Engineer: How does a nanobody grip strands and loops where hydroxyls and charges are interspersed with hydrophobic side chains? That is the problem at this site on an amino acid-binding protein from Phycisphaerae.

The target is: MKVDVSRVDVWVASIEDRPGGMAEKLDVLAQADVDLEFIIARRSSSSPGTAVVFVTPIKGARQARAARKVGFEKTKSLRAIRVATGNKPGYGAELTKKLGGAGINLRGFSGASISNRAVFYVGFDSNEDAGKAIRLLK

The starting nanobody, numbered sequentially rather than by an antibody scheme, is: QVQLVESGGGLVQPGRSLRLSCAASGYEEVPNIMAWYRQAPGKQRELVASISSAGVAKYADSVKGRFTISRDNGKNTVYLQMNSLKPEDTAVYYCNVPVEDYWGQGTQVTVSS

This is the structural model for those sequences.
Amino acid sequence: MKVDVSRVDVWVASIEDRPGGMAEKLDVLAQADVDLEFIIARRSSSSPGTAVVFVTPIKGARQARAARKVGFEKTKSLRAIRVATGNKPGYGAELTKKLGGAGINLRGFSGASISNRAVFYVGFDSNEDAGKAIRLLK
Amino acid sequence: QVQLVESGGGLVQPGRSLRLSCAASGYEEVPNIMAWYRQAPGKQRELVASISSAGVAKYADSVKGRFTISRDNGKNTVYLQMNSLKPEDTAVYYCNVPVEDYWGQGTQVTVSS
Repeated sequence: MKVDVSRVDVWVASIEDRPGGMAEKLDVLAQADVDLEFIIARRSSSSPGTAVVFVTPIKGARQARAARKVGFEKTKSLRAIRVATGNKPGYGAELTKKLGGAGINLRGFSGASISNRAVFYVGFDSNEDAGKAIRLLK
Repeated sequence: QVQLVESGGGLVQPGRSLRLSCAASGYEEVPNIMAWYRQAPGKQRELVASISSAGVAKYADSVKGRFTISRDNGKNTVYLQMNSLKPEDTAVYYCNVPVEDYWGQGTQVTVSS
């Protein structure tokens, strides 16, 4: 089973925490032919009224312009890798065990599978940790 | 270690202005988003304004037209210019970096005769 590991640029925006707040931004991305693989929005009880949304990928100048028009920017503090593989039970545990065994702490971990494929997005505090993770997982 | 330090709060009369500052330290790069929140006594903390590193600003309806958020990426500092202050603006104002979820200790703004 081949594992595809790469650095990815994740884009981030703040959104108003109200009905329709995220839909407006995503609609603009869709009109620019953005085909998102990863979307996550989060908020905390200490920050009512706003949320932070992360998306990827944004490819090329046309999509980047559309993303910026609605407030997205490449994240500067979240360093992420994309891990794509065949859908195998237990790979998420194997992945996190490898990273933990190498002393790499994660800032975020997301995974999903569809049909016979799985994709993981793993976030790190530094470029160094992301680089170590890539070398370890290839 | 990331630190956010607010300054510029105080006691002012209605109709007057204040400018708040928040200096961020401990970052290798400027934060993508910086924000101001406020919390009045007995109320929940609420978003006042946010700004991206490219200067795109967003405001709560209650402060639109009166408050202006700005940032100086060279100093890693965000500002809140508060004009036409009202008693309802009385609160502790907090600096926040939403992506990293860090908070300052707050600065008191009191608008009173």

Analyst: Every structure and binding verdict here comes from computation, not measurement. Each trial is compared with the parent, the best design so far.

Engineer: Is E28I with N32K a gain, a loss or neutral for binding?

Analyst: A predicted loss. In CDR1, Glu28 only grazes target Arg79, but Asn32 hydrogen-bonds to target Glu73 and the backbone of Lys74 and Lys76. Lysine may be too long to keep that network, though the variant has no reliable pose and neither change is isolated.

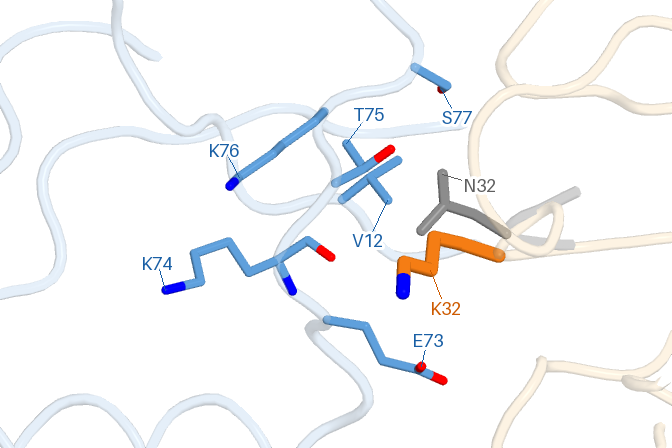
N32K beside target Glu73, Lys74 and Lys76, with the old side chain gray, the new one orange and target residues blue. Only one of the repeated predictions is pictured each time, with dashes for its possible hydrogen bonds; a bond that most other predictions lack is treated as absent in the text.

Engineer: Would ordering D101I give me a better binder?

Analyst: No, a far worse one is predicted, with no dependable pose. Asp101 in CDR3 merely brushes target Ser44, Ser46 and Ser47. Isoleucine may suit that polar loop poorly, but such light contacts don't explain so large a drop.

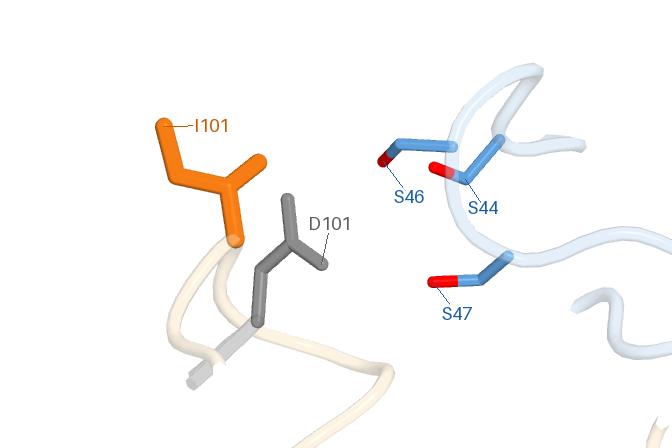
D101I near target Ser44, Ser46 and Ser47.

Engineer: Does S52N with P98Q bind less well than the parent?

Analyst: No, it is predicted to bind better and becomes the parent. Binder position 52 trades its hydrogen bond to target Glu73 for one to the Gly71 backbone, while still resting against Glu73. Binder position 98 exchanges a backbone bond to target Arg42 for a bond to Ser14. Both new amides find partners, so either could be responsible.

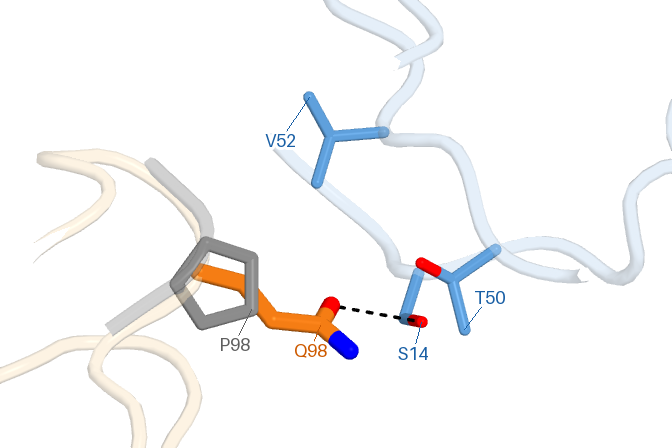
P98Q with target Ser14, Thr50 and Val52.

Engineer: How would you label I33L?

Analyst: A large predicted loss. Binder Ile33 lies against Ala13 and Ser14 on a target strand. Leucine is similarly hydrophobic yet yields no trustworthy pose, suggesting that the fit depends on isoleucine branching close to the backbone.

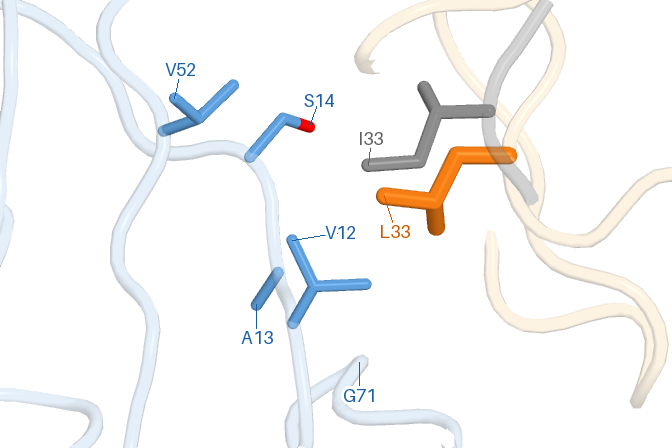
I33L with target Val12, Ala13 and Ser14.

Engineer: Would N32K with Q98P be a better one to order?

Analyst: No, its modelled binding is far worse, and its placement is uncertain. Proline cannot supply Gln98's side-chain bond to target Ser14, and lysine again displaces the well-connected binder Asn32. Both could contribute.

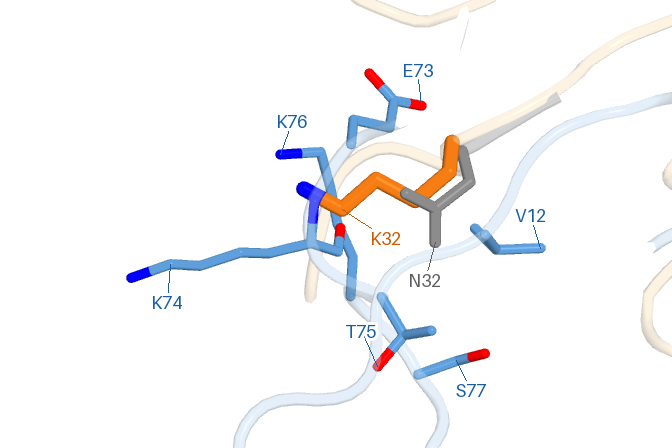
N32K laid onto the earlier design's pose, near target Glu73 through Ser77.

Engineer: Does N32D with S50P weaken binding?

Analyst: No, it is expected to bind about as well, so the parent stays. Binder Asp32 keeps asparagine's size and bonds to target Thr75, Ser77 and the Lys76 backbone, but sits near the like charge of Glu73. Binder Pro50 presses against target Ser14, which serine hardly reaches. Benefits and costs may cancel.

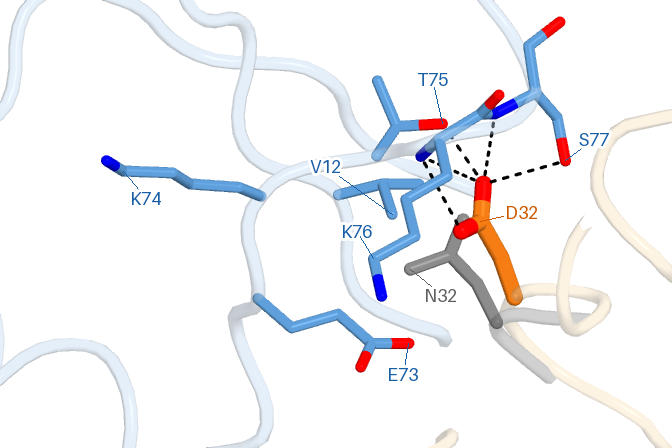
N32D with target Glu73, Thr75, Lys76 and Ser77.

Engineer: Gain, loss or neutral for N32H alone?

Analyst: A large computed loss. Histidine still contacts target Thr75 and Lys76 and adds a bond to the Ser77 backbone, but gives up Val12 and the bonds to Glu73 and the Lys74 backbone. The ring probably cannot match the small amide's geometry.

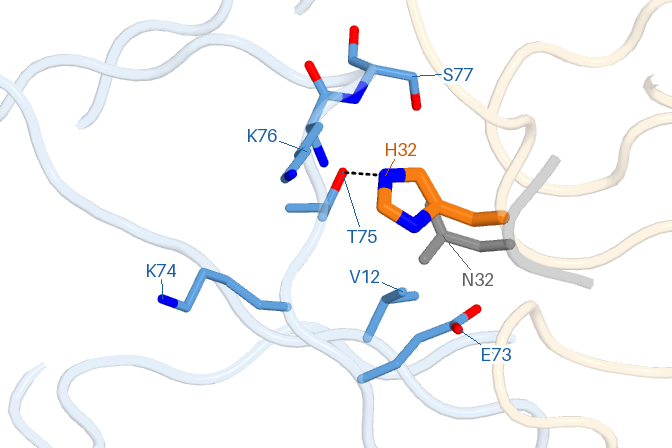
N32H with target Val12 and Glu73 through Ser77.

Engineer: Would I get a better binder from I33N?

Analyst: No, the prediction is far worse, without a settled pose. A polar amide replaces the hydrocarbon covering target Ala13 and Ser14. Taken with leucine, this suggests that the position needs a particular shape, and that hydrophobicity alone is insufficient.

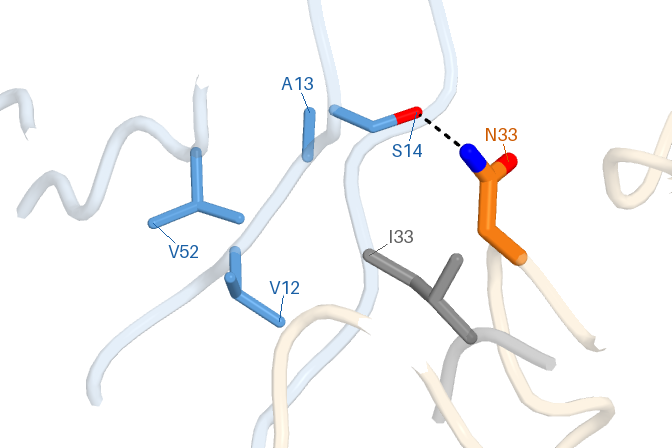
I33N with target Val12, Ala13, Ser14 and Val52.

Engineer: Does Q98Y with D101Q bind less well?

Analyst: Yes, far less well in the model, and the pose changes. Binder position 98 leaves target Ser14 for Glu73 and Lys76, while binder position 101 moves from the target's serine loop to Thr75, Lys76 and Ser77. These new contacts replace the old arrangement rather than adding to it.

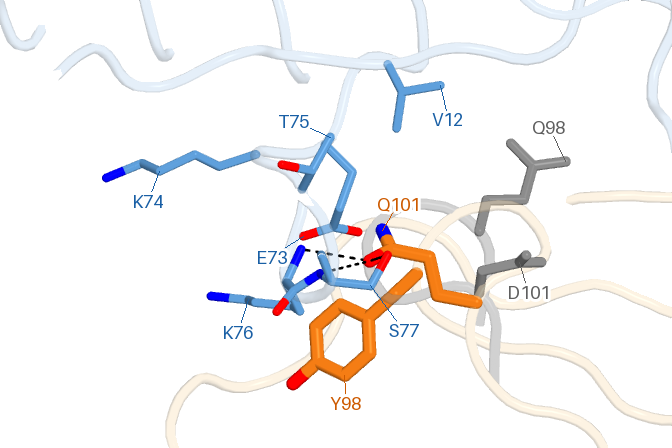
D101Q and Q98Y near target Glu73 through Ser77, with the old binder laid onto the new pose.

Engineer: What label does N32D with E100A get?

Analyst: A large predicted loss. Binder Asp32 bonds to target Thr75 and Ser77 instead of Glu73 and Lys74, while alanine removes binder Glu100's bond and packing with target Ser77. N32D is tolerated alongside S50P, which casts suspicion on E100A, but the proline might be compensating in that pair.

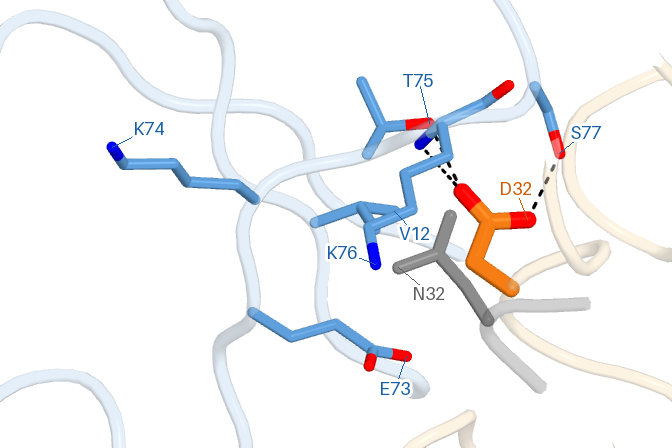
N32D with target Val12, Thr75, Lys76 and Ser77.

Engineer: Would ordering V30P with K58I improve on the parent?

Analyst: Yes, better binding is predicted, and both changes carry forward. Binder Val30 leans on target Lys76, whereas Pro30 bonds to it through its backbone. Binder Lys58 sits near target Lys25, and isoleucine removes that like-charge pairing while settling against target Ser14 and Glu16. A stiffer loop, less repulsion or added packing could each help.

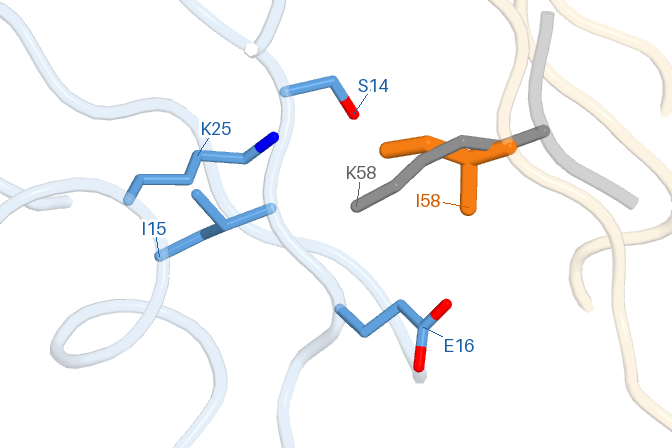
K58I with target Ser14, Ile15, Glu16 and Lys25.

Engineer: Is binding weaker with A57T and Q98E?

Analyst: Yes, it is computed to be much weaker. Binder position 57 has no steady target contact either way, and Glu98 keeps glutamine's contacts with target Ser14, Thr50 and Val52, so the contacts don't explain it. Partly burying a charge is one possible cost.

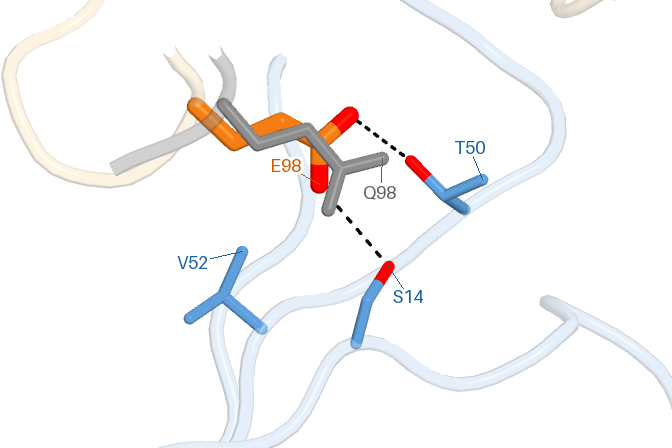
Q98E with target Ser14, Thr50 and Val52.

Engineer: Is S50N a gain, a loss or neutral?

Analyst: A predicted gain, making it the new parent. Ser50 in CDR2 only skims target Ser14, while asparagine hydrogen-bonds to it. The slightly longer side chain appears to close the gap.

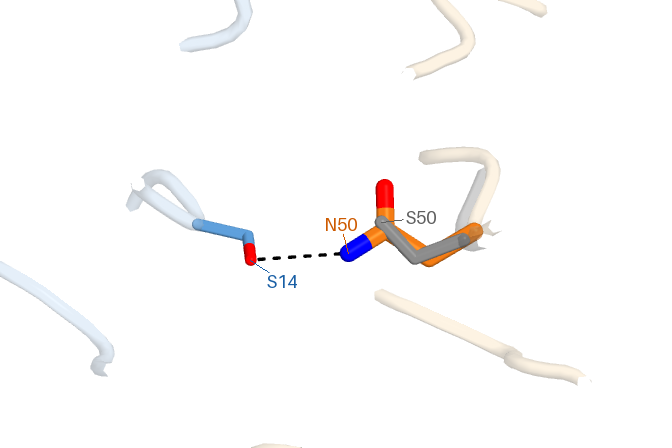
S50N with target Ser14.

Engineer: Should I order N52V with S53D for better binding?

Analyst: No, expect far worse binding. Valine touches target Gly71 but loses asparagine's bond to its backbone. Binder Asp53 forms a salt bridge with target Lys76 but loses serine's bonds to Glu73. One ion pair apparently cannot repay those losses.

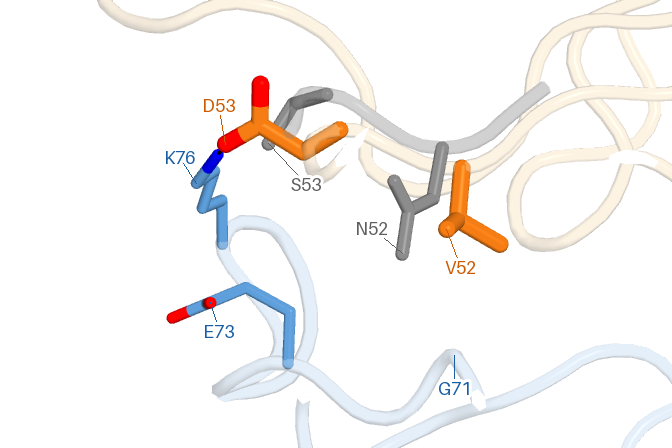
S53D and N52V with target Gly71, Glu73 and Lys76.

Engineer: Does N32Q bind less well than the parent?

Analyst: Yes, less well by prediction. Glutamine keeps the bonds to the target backbone at Lys74 and Lys76 but loses the Glu73 bond and the Val12 contact. One extra methylene seems to misplace the amide.

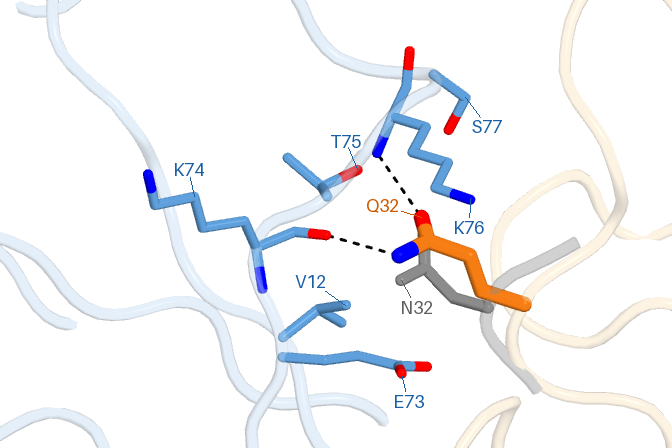
N32Q with target Val12, Glu73, Lys74 and Lys76.

Engineer: Which design comes out best overall?

Analyst: The one carrying V30P, S50N, S52N, K58I and P98Q. It has a confidently modelled interface and is predicted to bind far better than the start.

Its sequence is: QVQLVESGGGLVQPGRSLRLSCAASGYEEPPNIMAWYRQAPGKQRELVANINSAGVAIYADSVKGRFTISRDNGKNTVYLQMNSLKPEDTAVYYCNVQVEDYWGQGTQVTVSS

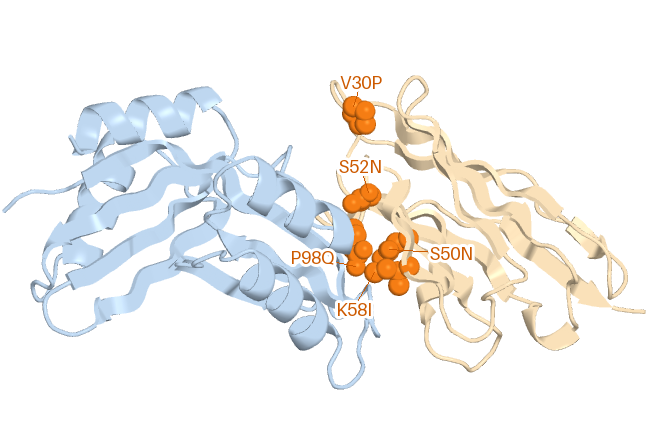
The final complex, with the target pale blue, the binder pale orange and side chains that differ from the start as orange spheres.

Engineer: What does this target want from a binder?

Analyst: The predictions favor precisely sized side chains in CDR1: Asn32 against the target loop from Glu73 to Lys76, and Ile33 against target Ala13 and Ser14. Around Ser14, they favor the binder's neutral amides Asn50 and Gln98, with hydrophobic Ile58 alongside. Binder Asn52, Ser53 and Pro30 supply hydrogen bonds across target Gly71, Glu73 and Lys76. Of the retained changes, only S50N is tested alone.

In CDR3, Val99 covers target Val12 and Phe54, while Glu100 and Asp101 bond to target Ser77 and Ser46, respectively.

The predictions argue against enlarging binder residue 32, swapping Ile33 for leucine or asparagine, or putting isoleucine at 101. Less certainly, because the changes come in pairs, they disfavor acids at binder positions 53 and 98, and removing the hydrogen-bonding side chains at 52 and 100.